# Substitutions in a minibinder against very short patch repair endonuclease

A tryptophan sits just ahead of a strand in the target, very short patch repair endonuclease from Coriobacteriales. A 68-residue minibinder pairs with that strand and lays its sheet against a neighbouring helix. All structures and binding outcomes here are computed predictions, not measurements.

Target: MTSLATRHVMQANKSEDTKPELRVREALRAAGYPGYRLHWKKAAGRPDICYPGRKVAIFVNGCFWHRCPHCDLRMPKSNVEFWEAKFNRNRARDERDQVLLMEDGWTVVVVWECHLKGERFEPTMRDVVTQVERAGGAGTHAGRIVEAGSLPGWRLRTIRSGRHASGHYR

Starting binder: MIRFISRVGDTYMFEYIDPRGNGYNVNVYEHRGRIHVLVMYKKATARLTDEEFDELVAELVALFRELQ

Predicted complex (target, then binder):
């Protein structure tokens, strides 16, 4: 006995299982920014979503795999050496790609999965859309890395390794 | 206390434990004549003061240069 109500519940459950990336894409389209690329090969890190013309790269990070600093994450209890090595490789890759993009003048927007849930979704997406809007304005700005919906869970310091500042003036 | 963890490509990875016992993951690498030091908090409530961060960066840069 499959009732109409049962079919609606099944359909709603499929919608609730929609991946965070898809929810972000839908919100971007609804805000008037449908012209993105997905996993674009020419950008460092192949961002989940990017706008090459605006130089905006959006990374939608799963909290477990990318080791979200805002979640109370625990290490897996077995195969600790394997997981430590894997998380170290992922962390090194993620962070290097984001800094490379920043150095190339991109606005890098990091979106954590936990910030896309419940009441946090709308303010987080407001931040994302704001970054896309800003990147399209006149007066190009320097690259930067931001987190949507929260204070950053990290600090970055960049130091010249002794090169003359003249290269900087270009 | 700074402890070397591993090298992934040209990225040197460290763990830092501050005097209060808080842990931090650290990446250091050089690209296009710039040394980048990224410090990730293991807990959102752990924070270095600006002075502590400056001192940590200086020590990490010195270690990085010795390893080159």

Below, residues numbered up to 68 are the binder's, and higher numbers are the target's. Each round alters the parent sequence, the best design so far, and only improvements carry forward.

## V39Q+D50S

Problem: Val39 in strand 4 pairs with the target's Arg155 backbone, while Asp50 in the binder's helix forms a salt bridge with that arginine. Does V39Q+D50S make a better or worse binder?

Solution: A worse one, as modelled. Gln39 keeps the pairing, but Ser50 hardly reaches Arg155. The lost bridge may matter, though either substitution could be responsible.

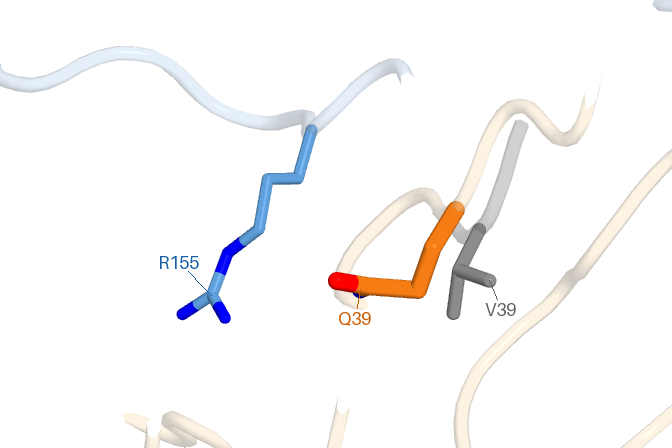
V39Q beside Arg155, with the old side chain gray, the new one orange and the target blue. Each close-up shows one of several predicted models, with close polar atoms joined by dashes; some don't hold up in repeat predictions, and the text doesn't count them.

## N27Q+R34Y

Problem: Asn27 in strand 3 hydrogen-bonds to Arg91 and Glu95; Arg34 in strand 4 rests on Thr158, near the like-charged Arg160. Where does N27Q+R34Y stand against the parent sequence?

Solution: Far behind in predicted binding. Tyr34 lies along Thr158, Ile159 and Arg160, but the binder shifts and Gln27 finds no lasting partner. The longer amide may misplace its hydrogen-bonding groups.

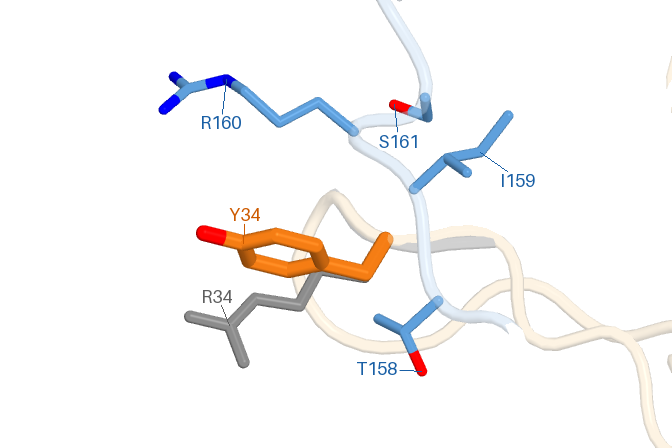
R34Y near Thr158, Ile159 and Arg160, with the old binder laid onto the new pose.

## Y29D+K43W

Problem: Tyr29 in strand 3 lies against Arg96 and Val99, and loop residue Lys43 grazes Pro69. What happens to binding with Y29D+K43W?

Solution: Predicted binding falls sharply, and the binder cannot be placed reliably. Putting a short, charged group against Val99 is a plausible cause, though Trp43 may contribute.

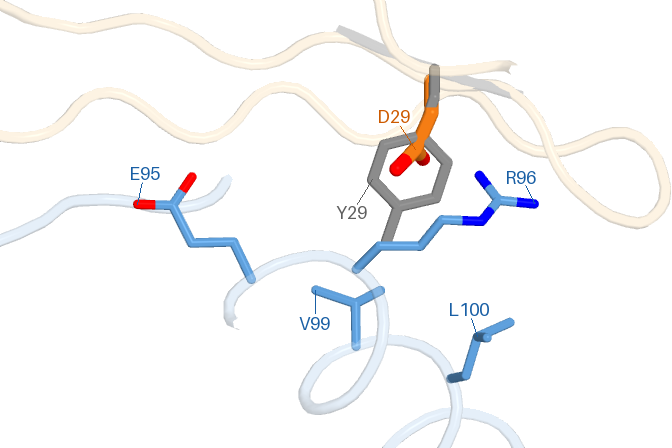
Y29D near Arg96 and Val99, with the variant laid onto the earlier pose.

## L38P

Problem: Leu38 in strand 4 touches Glu95, Trp154 and Leu156. Would L38P improve the design?

Solution: No, the prediction is a lateral change. Pro38 keeps those partners, and Asp10 gains a salt bridge to Arg96. Proline usually disrupts strands but seems tolerated here. Leu38 stays.

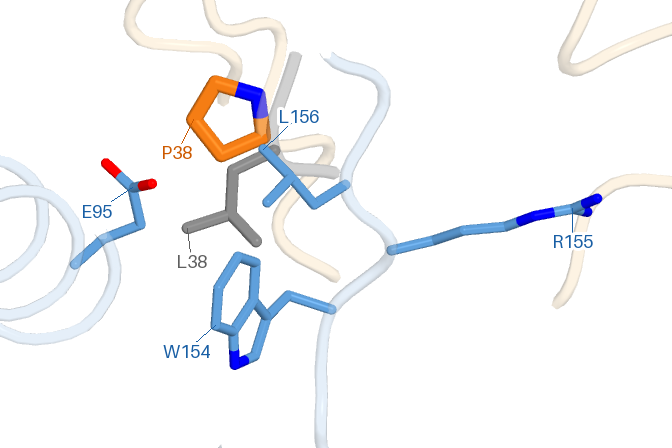
L38P beside Glu95, Trp154 and Leu156.

## H36N

Problem: His36 in strand 4 touches Val99 and hydrogen-bonds to Glu103 and Thr158. Is H36N a stronger binder?

Solution: No, it is predicted to be weaker. Asn36 retains only the Thr158 bond, probably being too small to span the target's helix and strand.

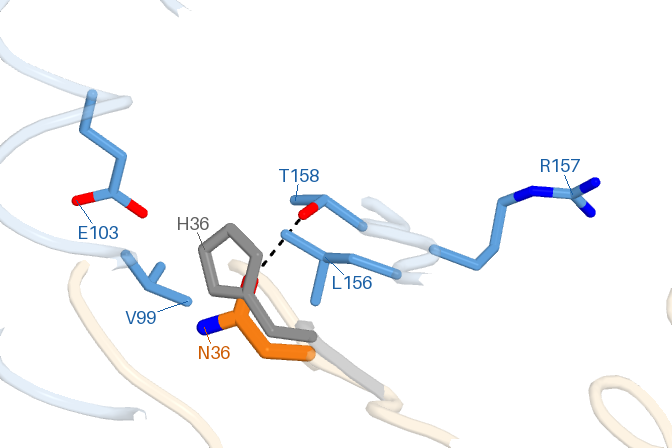
H36N among Val99, Glu103 and Thr158.

## Y41P

Problem: Tyr41, ending strand 4, makes a backbone hydrogen bond with Gly153 and leans on Arg155. Does Y41P lose or gain affinity?

Solution: It gains predicted affinity and carries forward. Pro41 gives up the bond but sits against Gly153 and Trp154, while Ala44 reaches Pro69. Its rigid ring may steer the following loop toward the target.

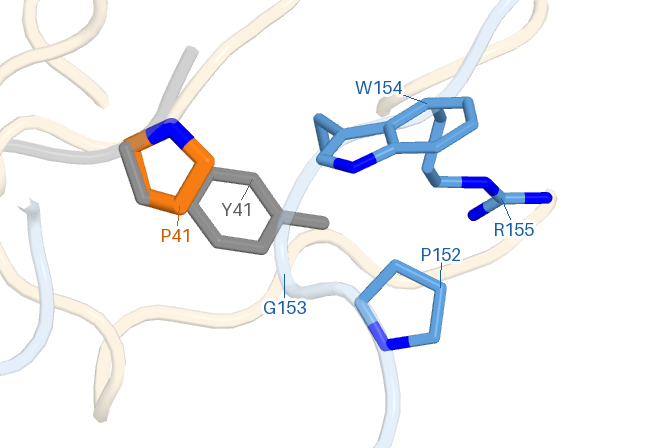
Y41P beside Gly153, Trp154 and Arg155.

## S6M+K43L

Problem: Ser6 in strand 1 scarcely meets Asn88, and Lys43 only brushes Pro69 and Asp72. Does S6M+K43L make a better or worse binder?

Solution: A better one, by prediction, and both substitutions are kept. Met6 settles against Asn88 and Leu43 against Asp72. Closer packing probably helps, but their contributions cannot be separated.

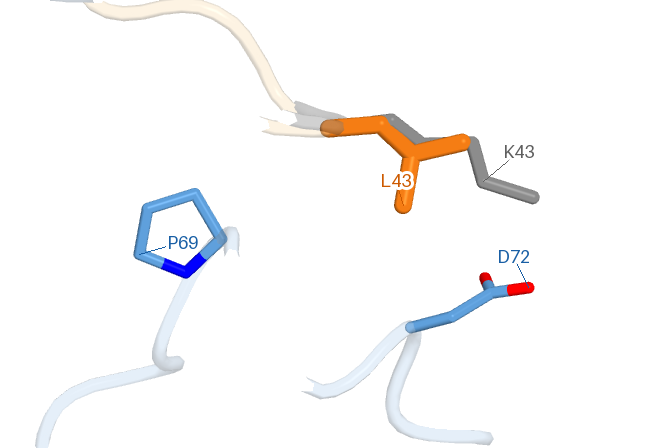
K43L beside Pro69 and Asp72.

## G33S+I35E

Problem: Loop residue Gly33 bonds through its backbone to Ser161; Ile35 in strand 4 pairs with Ile159 and touches Ser161. Where does G33S+I35E stand?

Solution: Far behind the parent sequence, with no dependable predicted placement. The turn may need glycine's flexibility, or the strand may need isoleucine's nonpolar bulk.

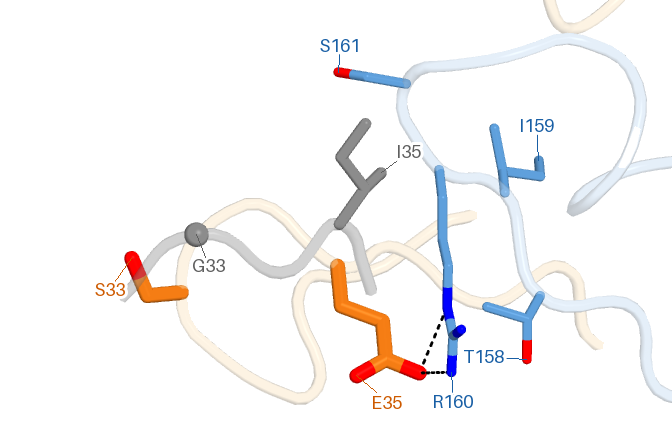
G33S+I35E near Ile159, Arg160 and Ser161.

## V39Y

Problem: Val39 meets Arg155 through backbone pairing alone. What happens to binding with V39Y?

Solution: Predicted binding decreases. Tyr39 keeps the pairing and adds packing against Arg155, but Leu43 leaves Asp72. Together with the glutamine variant, this suggests that compact, strand-favoring valine fits better.

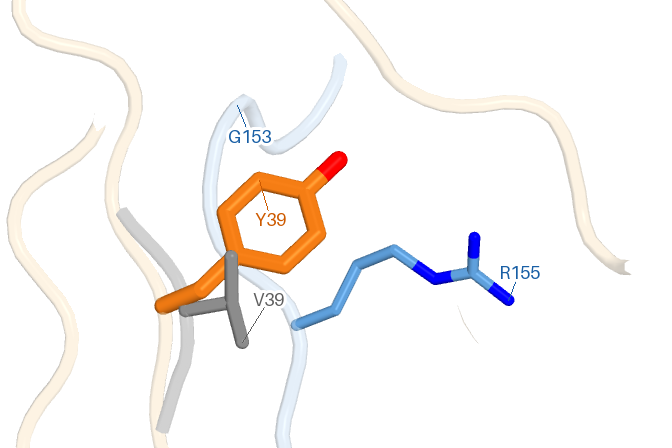
V39Y beside Gly153 and Arg155.

## M6N+R34I

Problem: Met6 rests on Asn88, and Arg34 on Thr158. Would M6N+R34I improve the design?

Solution: No, it is a large predicted setback. Ile34 still touches Thr158, but Asn6 nearly loses Asn88 and His31 parts from Glu103. These losses may add up, with neither substitution singled out.

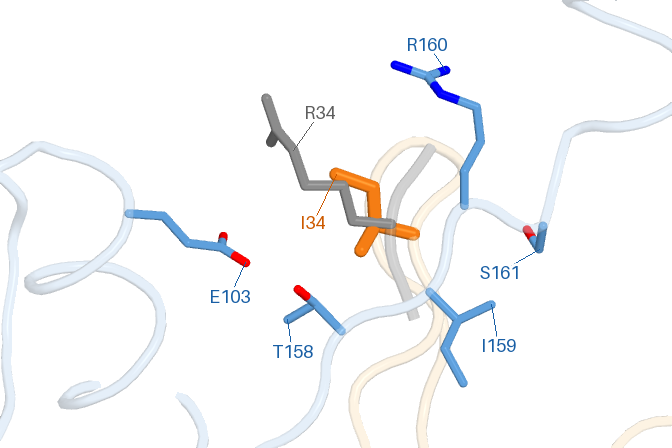
R34I near Glu103, Thr158 and Arg160.

## H31N+G33Y

Problem: His31 in strand 3 touches Leu100 and hydrogen-bonds to Glu103, while Gly33 bonds to Ser161. Is H31N+G33Y a stronger binder?

Solution: No, it is modelled as far weaker. Tyr33 keeps the backbone pairing, but Asn31 only skims Glu103, and Arg32 loses its salt bridge to Asp104. Either substitution may distort this turn.

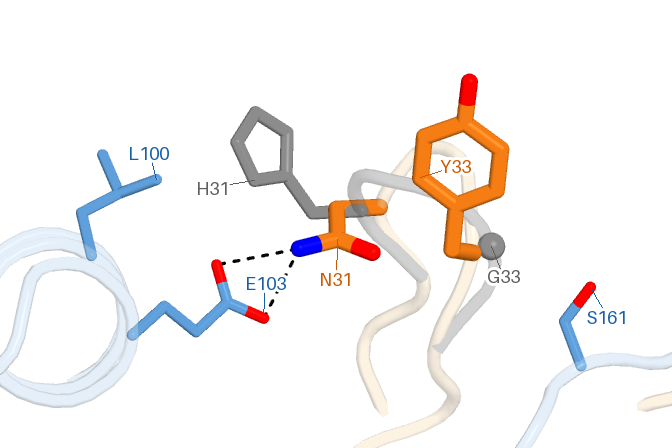
H31N+G33Y beside Leu100, Glu103 and Ser161.

## M40E

Problem: Met40 in strand 4 lies against Trp154. Does M40E lose or gain affinity?

Solution: It loses a great deal of predicted affinity. Glu40 still touches Trp154 but brings negative charge near Glu95, and Met6 leaves Asn88. Repulsion is the likely cause.

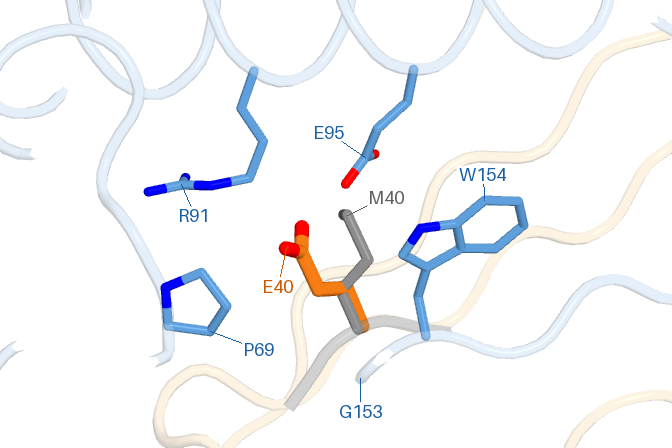
M40E near Arg91, Glu95 and Trp154.

## N25E+P41Y

Problem: Asn25 in strand 3 touches Arg91, and Pro41 meets Gly153 and Trp154. Does N25E+P41Y make a better or worse binder?

Solution: A much worse one, as computed. Glu25 gains a salt bridge to Arg91 and Tyr41 regains its backbone bond, yet Met40 leaves Trp154 and Met13 leaves Ala92. Undoing the favorable proline probably explains part of the drop.

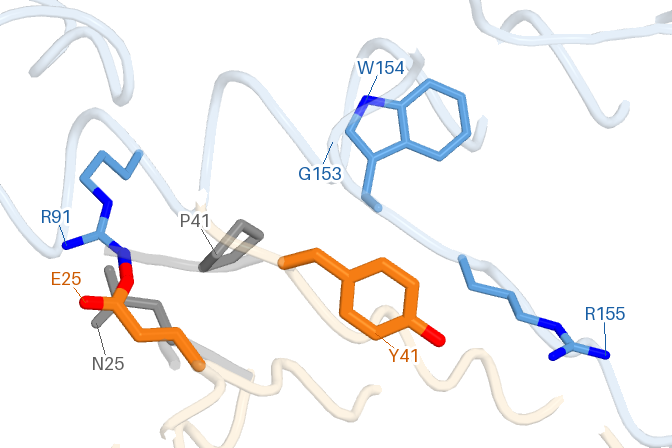
N25E+P41Y beside Arg91, Gly153 and Trp154.

## H36A

Problem: His36 still links Val99 and Glu103 in the target's helix with Thr158 in its strand. Where does H36A stand?

Solution: Behind the parent sequence in predicted binding. Ala36 merely grazes the strand. Like asparagine, it apparently lacks the reach to engage the helix.

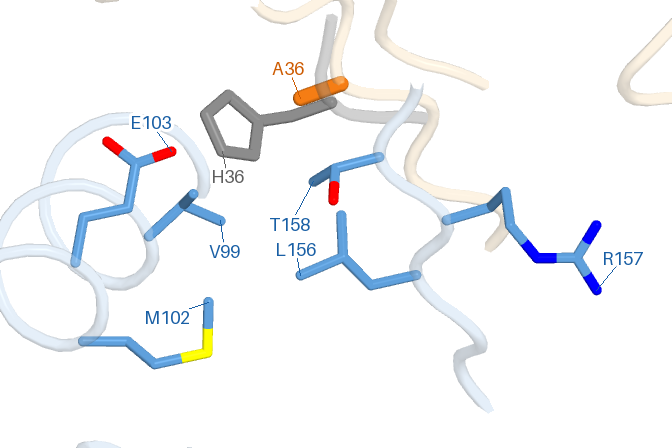
H36A among Val99, Glu103 and Thr158.

## V37W

Problem: Val37, midway along strand 4, pairs with the Arg157 backbone. What happens to binding with V37W?

Solution: Predicted binding drops steeply. The backbone bond disappears, and Trp37 makes only glancing contacts between Arg157 and Gly162. Its bulk probably pries the strands apart.

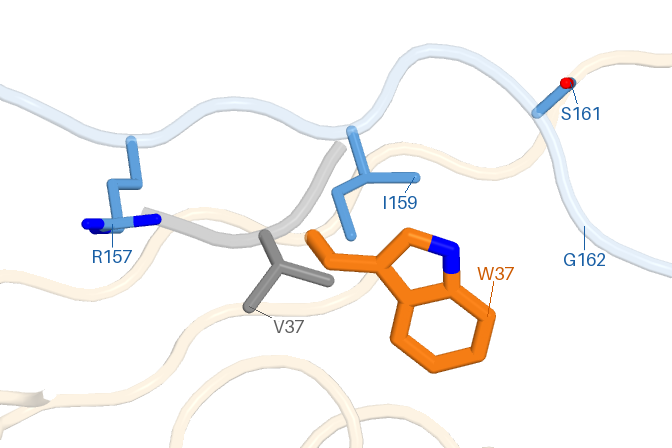
V37W near Arg157, Ile159 and Ser161.

## Y29F

Problem: Tyr29 rests on Arg96 and Val99, and in this parent sequence also hydrogen-bonds to Arg96. Would Y29F improve the design?

Solution: Yes, it is a predicted improvement and is kept. Phe29 loses the hydrogen bond but holds both neighbours and adds Leu100. Consistent with the aspartate variant, this patch seems to prefer a nonpolar ring.

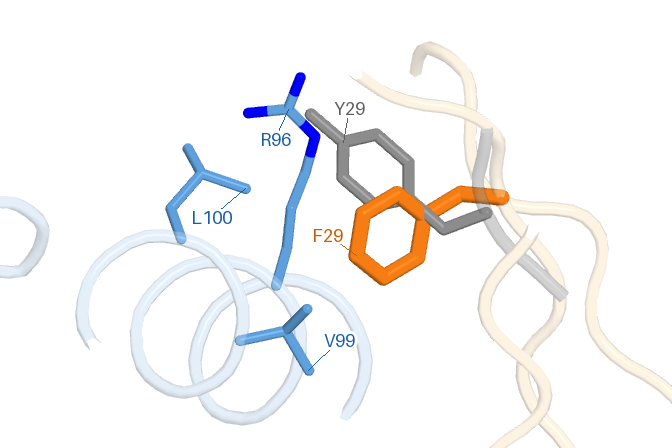
Y29F beside Arg96, Val99 and Leu100.

## K42M

Problem: Loop residue Lys42 has only faint contact with Pro69. Is K42M a stronger binder?

Solution: No, it is expected to bind about as well, so Lys42 stays. Met42 likewise just brushes Pro69, suggesting that this side chain contributes little.

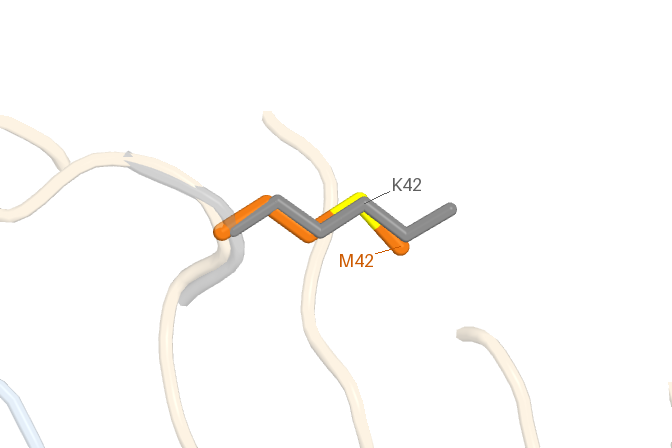
K42M, with no target residue close enough to draw.

## The resulting design

The best design carries S6M+Y29F+Y41P+K43L. It is predicted to bind far better than the start, with a confidently modelled interface.

Final binder: MIRFIMRVGDTYMFEYIDPRGNGYNVNVFEHRGRIHVLVMPKLATARLTDEEFDELVAELVALFRELQ

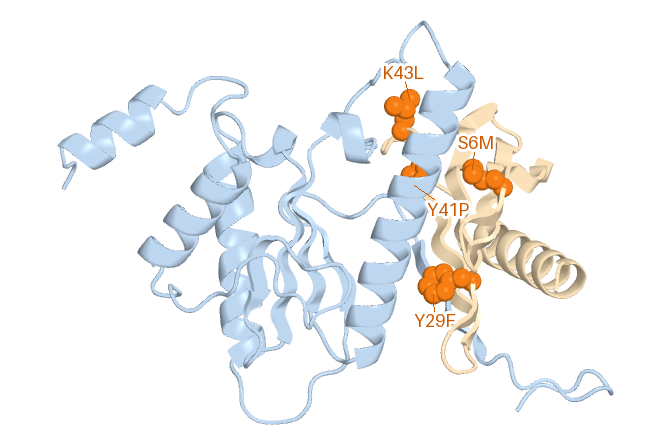
The final complex, with the target pale blue, the binder pale orange and the side chains changed from the start as orange spheres.

## What this target wants

The predictions favor unbroken backbone pairing from the binder's Gly33, Ile35, Val37 and Val39 to the target's Ser161, Ile159, Arg157 and Arg155. Compact, branched side chains appear to suit this strand. Alongside it, Asp50 and Asp54 offer negative charge to Arg155 and Arg157.

Against the target's helix, the predictions favor a nonpolar ring at binder position 29 and a histidine at 36 that reaches both Glu103 and Thr158. Near Trp154, they favor uncharged methionine at 40 and proline at 41. Support for Met6, Asn27, His31 and Leu43, as for Gly33, Ile35 and Asp50, comes only from paired substitutions.

They disfavor bulky aromatics at 37 and 39, smaller side chains at 36, and negative charge at 40, beside the target's Glu95.